Minibinder design against a Limnobacter DUF302 protein

The target is a DUF302 domain-containing protein from an unclassified Limnobacter, and the sequence used may be just one domain of it.

Target sequence: MNASYIDEMVSKSLAGERSVYVGHVPDPECYVQSIRQSFLNKRIEPALRTVIIEPHIVRLVDLPTGTHMVYFVTEDDPLSVFYDPSSESFGAAWGPDEITGQYVDLGFRSDDVLAMAAA

Starting binder, 68 residues: MSRILRLFLRRFERFVRQQKYQFPDQFPSDEDLREIFESLLRREEKKYGIDSGDAREARREFDEFLRQ

The site on the target has a hydrophobic middle that includes Leu79, Trp94, Leu106 and Phe108. Ser19, Val20 and Tyr21 form one edge, and the acidic Asp77, Asp97 and Glu98 form another. The binder covers it with its first two helices and the loop between them.

All structures and changes in binding here come from computation, not experiment. Each mutant is compared with the parent, the best design up to that point, beginning with the starting binder.

Mutant 1. Arg11Lys/Lys46Arg raises computed binding. In the binder's helix 1, position 11 gives up a salt bridge to target Asp76 and a hydrogen bond to the backbone of target Ala119, but the lysine gains packing against target Trp94. In helix 2, Lys46 has no lasting contact, whereas arginine, with its longer reach, pairs with target Asp97. Either change could be responsible, and both are carried forward in the new parent.

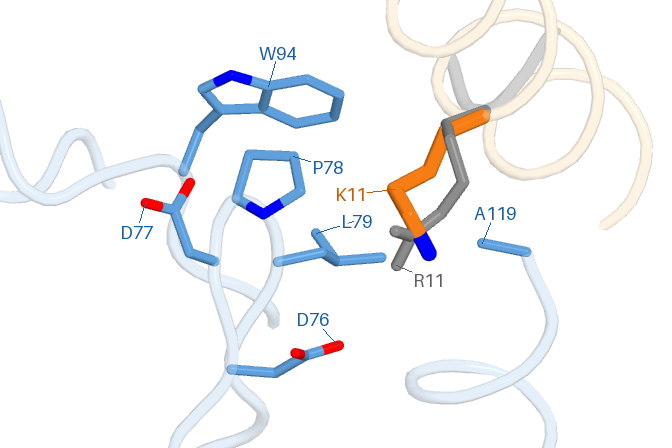
Arg11Lys near target Asp76, Pro78 and Trp94, with the old side chain gray, the new one orange and target residues blue. Throughout, dashed lines are the polar contacts of just the one model drawn; the text goes by what most predictions agree on, which may be fewer bonds.

Mutant 2. Gln26Leu/Leu33Glu is far less likely to bind, by the model, which cannot place it reliably on the target. The binder's loop residue Gln26 has no regular partner, and Leu33 in helix 2 only grazes target Phe108, so lost contacts explain little. A charge at position 33 may disturb the binder's own packing. The parent stays.

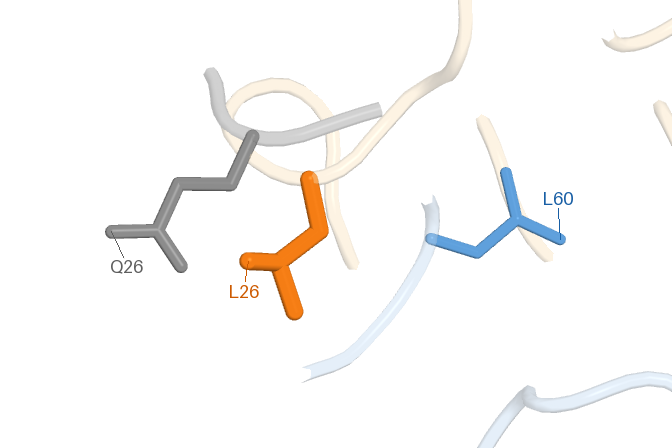
Gln26Leu with target Leu60.

Mutant 3. With Arg17Asn/Tyr21Phe, computed binding goes down. Both positions are in helix 1 and rest against target Tyr21. The short asparagine no longer reaches that ring, and the phenylalanine keeps it but loses target Ser19 and Val20. Binder Glu35 and Ser39 also let go of target His56 and Glu54. Thinner coverage of the site's edges is a plausible cause, and neither mutation is kept.

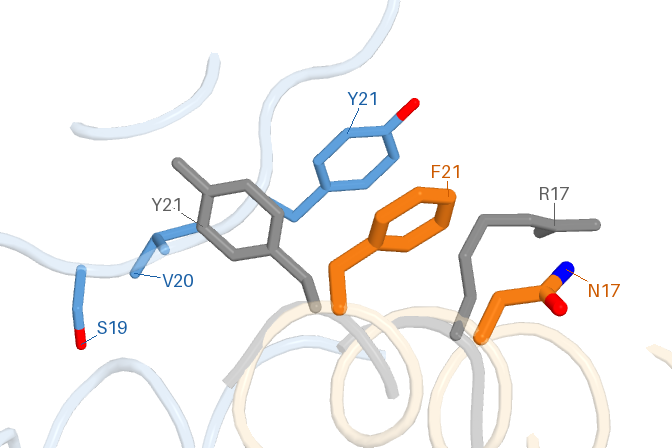
Tyr21Phe and Arg17Asn beside target Ser19, Val20 and Tyr21.

Mutant 4. Gln18Asn/Asp32Glu is less likely to bind, by the model. Binder Gln18, in helix 1, lies against target Val20, Tyr21 and Ala118 and hydrogen-bonds to the backbone of that tyrosine. Asparagine has the same amide on a shorter stem and touches only target Ala119. Position 32 in helix 2 has no persistent contact as either acid, which points to the loss of Gln18 as the likelier cause. The parent is unchanged.

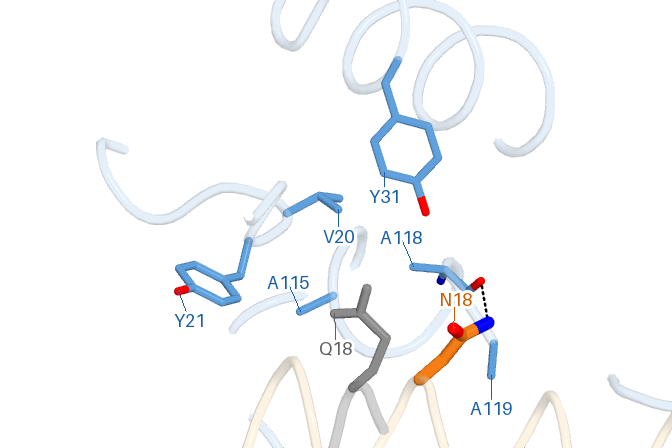
Gln18Asn among target Val20, Tyr21, Ala118 and Ala119.

Mutant 5. Gln18Ile/Tyr21Leu/Lys47Arg lowers computed binding. Both new aliphatic side chains touch target Val22, but neither keeps target Val20, and isoleucine cannot make glutamine's hydrogen bond to the target backbone. In helix 2, Arg47 reproduces the lysine's salt bridge to target Asp77 and its packing on target Glu98. The cost therefore seems to lie in helix 1, and the mutant is dropped.

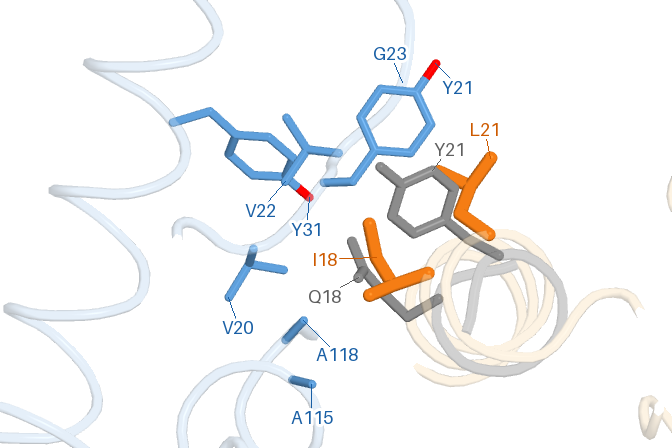
Gln18Ile and Tyr21Leu near target Val20, Tyr21, Val22 and Ala118.

Mutant 6. Asp32Glu/Glu35Leu/Glu44Ile sends computed binding sharply down and leaves the binding mode uncertain. These helix 2 positions contribute little in the parent: Glu35 leans on target His56, Glu44 just brushes target Trp94, and Asp32 has no consistent partner. Such light contacts do not account for so large a fall. The parent is retained.

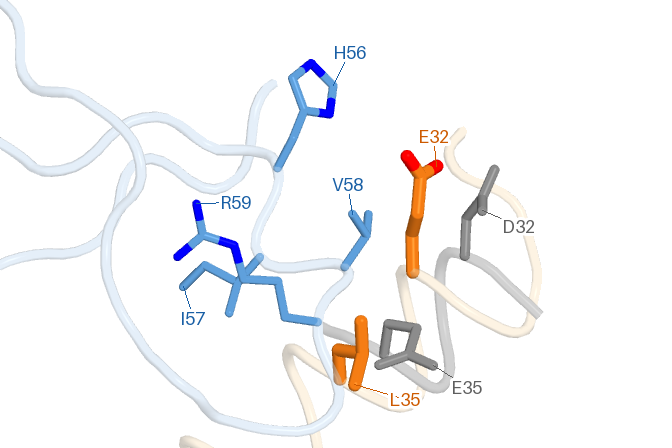
Glu35Leu and Asp32Glu alongside target His56, Ile57, Val58 and Arg59.

Mutant 7. Gln22Tyr/Phe23His/Pro28Ile is less likely to bind, by the model, and has no dependable placement. In the parent, Gln22 at the end of helix 1 hydrogen-bonds to target Ser110, Phe23 rests on that serine, and Pro28 sits against target Leu60 and Phe108. Replacing the rigid proline and its neighbors may reshape the binder's loop, though the three effects cannot be separated. None is adopted.

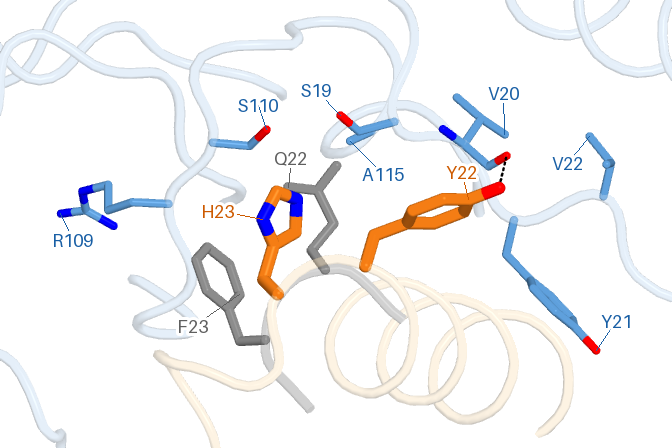
Gln22Tyr and Phe23His near target Arg109, Ser110 and Ala115.

Mutant 8. For Phe15Ala/Gln18Met, computed binding drops steeply, and the model settles on no clear arrangement. Binder Phe15, in helix 1, fills the hollow lined by target Leu79, Ala92, Leu106 and Phe108, which alanine is too small to span. Methionine is about as long as glutamine but lacks its hydrogen-bonding amide. Losing both anchors together may be what matters, and the parent stays.

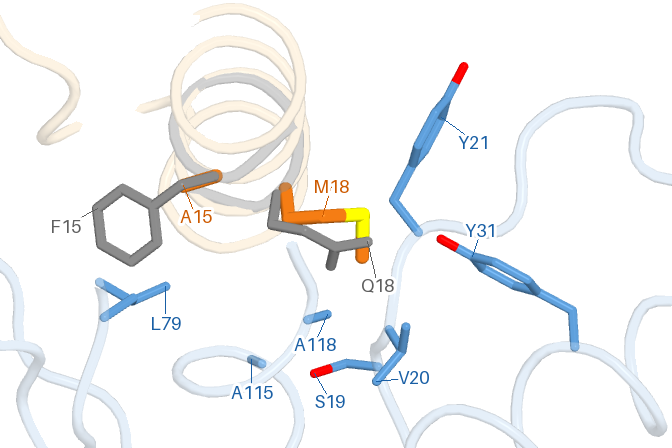
Phe15Ala and Gln18Met, laid onto the parent's pose, with target Val20, Tyr21, Leu79 and Ala118.

Mutant 9. Phe15Asp/Arg43Gln is far more likely to bind, by the model. Asp15 keeps only target Phe108, but the binder shifts, bringing its Lys11 onto target Leu79 and Leu106 and its Ile4 onto target Pro78. In helix 2, Gln43 trades the arginine's salt bridges to target Glu54 and Asp97 for a hydrogen bond to Glu54. An acid is an unlikely fit for a hydrophobic hollow, and these contacts do not readily explain the gain, which may come from the repositioning or from Gln43. This mutant becomes the parent.

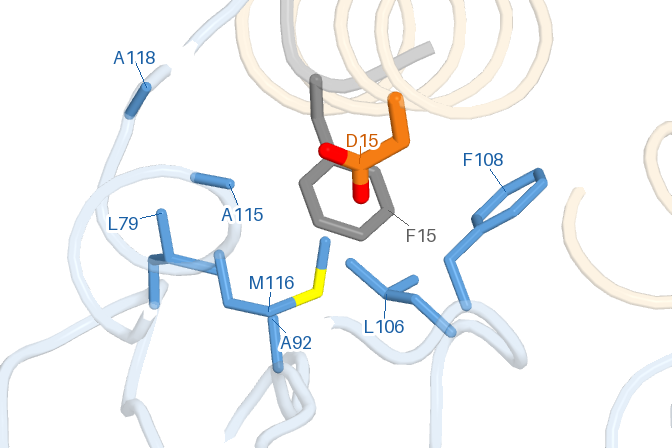
Phe15Asp facing target Leu79, Ala92, Leu106 and Phe108.

Mutant 10. Asp15Phe/Ile36Val/Glu44Arg takes computed binding up. The binder shifts again, and the restored Phe15 packs against target Ala92, Trp94, Leu106 and Phe108. In helix 2, Val36 keeps target Ile57 and exchanges Leu60 for Leu106. Arg44 gives up the glutamate's hydrogen bond and packing with target Trp94 and forms a salt bridge with target Asp77. A ring in the hollow and a positive charge at the acidic edge both make chemical sense, although neither is tested alone. All three mutations join Gln43 in the new parent.

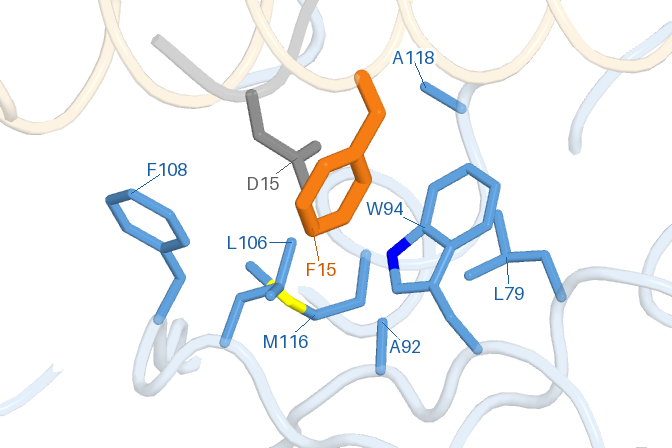
Asp15Phe with target Ala92, Trp94, Leu106 and Phe108.

Mutant 11. Phe12Ile/Tyr21Thr is much less likely to bind, by the model. Ile12 in helix 1 still touches target Trp94 and adds target Pro78, but binder Phe8, Lys11 and Phe15 all come away from the tryptophan. The small Thr21 keeps target Tyr21 and loses target Ser19. Phe12 may help seat its neighbors around the target's indole ring. The parent is kept.

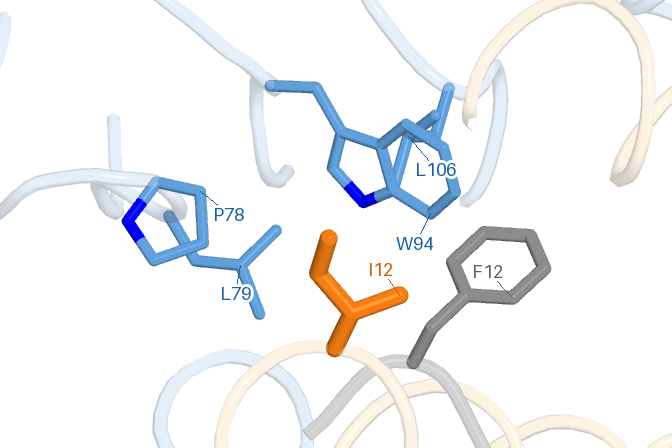
Phe12Ile near target Pro78, Leu79 and Trp94.

Mutant 12. Computed binding falls a long way with Phe12Val/Gln18Leu/Ser39Tyr. Val12 still meets target Trp94, though binder Lys11 no longer does. Gln18 in this parent hydrogen-bonds to the backbone of target Ser19 and Tyr21, while leucine merely packs on the tyrosine. Tyr39 in helix 2 gains contacts with target Asp97 and Val104 that serine lacks, but these apparently cannot offset the losses. The mutant is discarded.

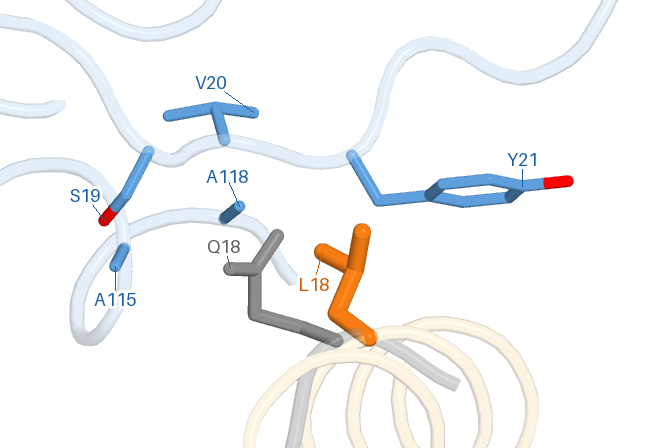
Gln18Leu beside target Ser19, Val20, Tyr21, Ala115 and Ala118.

Mutant 13. Phe8Ser/Gln18Phe makes binding far less likely, by the model. Binder Phe8, early in helix 1, bridges target Pro78 and Trp94. Serine reaches only the tryptophan, which also loses binder Lys11 and Phe15. Phe18 packs on target Tyr21 and Ala118 but cannot hydrogen-bond to the backbone there. The helix is probably loosened in two places, and the parent stands.

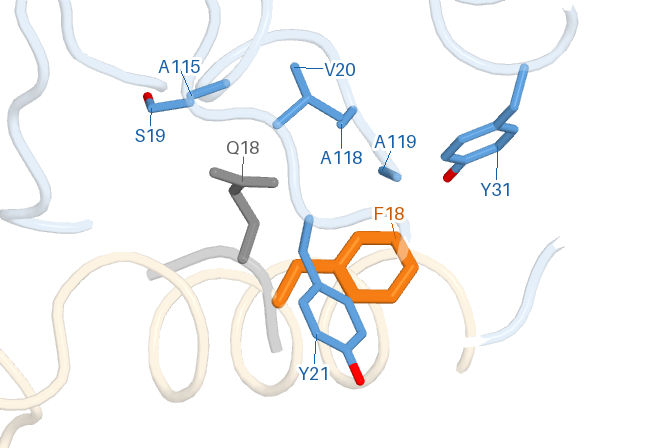
Gln18Phe among target Ser19, Val20, Tyr21 and Ala118.

Mutant 14. Gln19Lys/Gln22Tyr cuts computed binding heavily. In helix 1, Lys19 keeps target Phe108, adds target Met116 and hydrogen-bonds to the backbone of target Ala115. Tyr22 exchanges the glutamine's bonds to target Ser19 and Ser110 for bonds to the backbone of Ser19 and Val20. Despite these new contacts, binder Gln18 loses its hold on target Ser19, Val20 and Ala115, so the larger side chains may be crowding it out. Neither mutation is carried forward.

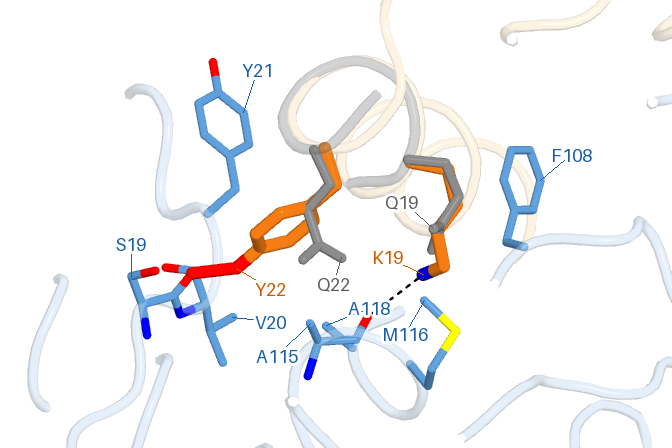
Gln22Tyr and Gln19Lys near target Ser19, Val20, Phe108, Ala115 and Met116.

Mutant 15. Phe12Tyr/Tyr21Trp is, by the model, much less likely to bind. Tyr12 remains against target Trp94, and Trp21 keeps the old contacts while adding target Val20, so the mutated positions themselves offer no explanation. Elsewhere, binder Phe8, Phe15 and Val36 lose target Pro78, Trp94 and Leu106, respectively. The larger aromatics may unsettle the central packing. The parent remains.

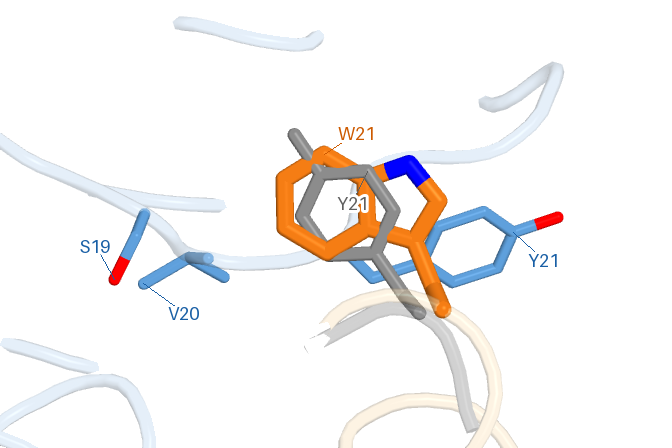
Tyr21Trp against target Ser19, Val20 and Tyr21.

Mutant 16. Phe12Ile/Arg44Lys brings a large fall in computed binding. Ile12 has no stable contact, and binder Lys11 and Phe15 again leave target Trp94. Lys44 keeps the positive charge but scarcely reaches target Asp77, and binder Arg46 loses its salt bridge to target Asp97. Both the central packing and the charge pairing appear to suffer, and the mutant is set aside.

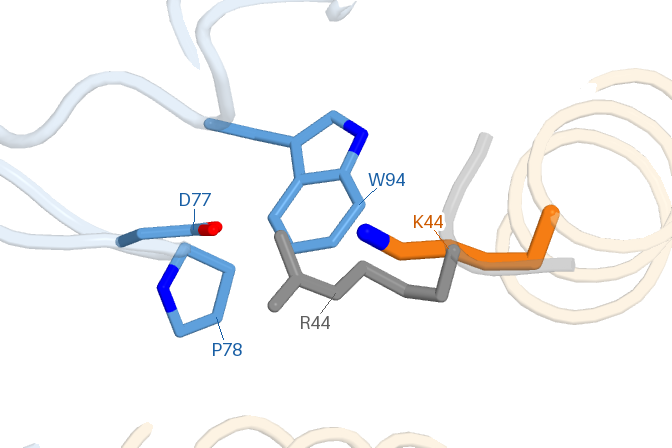
Arg44Lys near target Asp77, Pro78 and Trp94.

The best design is mutant 10, which differs from the start by Arg11Lys/Ile36Val/Arg43Gln/Glu44Arg/Lys46Arg. The model places it confidently and finds it far more likely to bind than the starting binder.

Final sequence: MSRILRLFLRKFERFVRQQKYQFPDQFPSDEDLREVFESLLRQRERKYGIDSGDAREARREFDEFLRQ

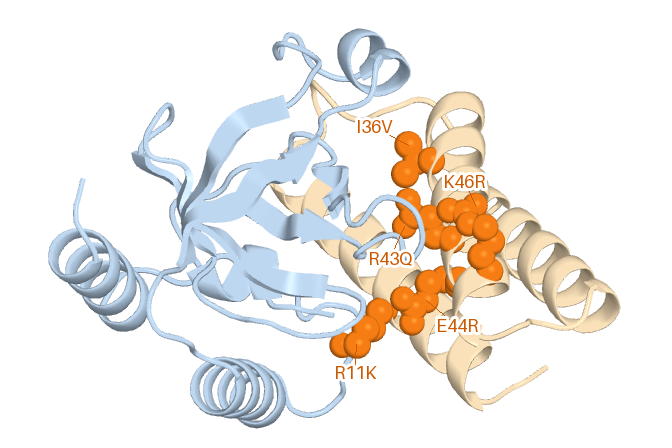
The final complex, with the target pale blue, the binder pale orange and side chains that differ from the start as orange spheres.

Against this target, the predictions favor close hydrophobic packing in the middle of the site. Binder Phe8, Phe12, Phe15 and Leu40, with the stem of Lys11, surround target Trp94. Binder Phe23, Phe27 and Pro28 cover target Phe108, and Val36 meets target Ile57 and Leu106. Phenylalanine fits position 15 well, but it is not indispensable, since a mutant with aspartate there also improves on its parent.

At the edge formed by target Ser19 to Tyr21, the predictions favor glutamines at binder positions 18 and 22, long enough to place their amides for hydrogen bonding, and tyrosine at 21. At the acidic edge they favor long, positive side chains: binder Arg44 and Lys47 for target Asp77, and Arg46 for target Asp97, with neutral Gln43 alongside.

The changes to avoid are shortening Gln18 or making it hydrophobic, replacing Phe12 or Tyr21, shrinking Phe8, and putting tyrosine at 22. Every mutant with one of these has lower computed binding, although each also carries other mutations. New contacts at a mutated position are a poor guide when the neighboring residues lose theirs.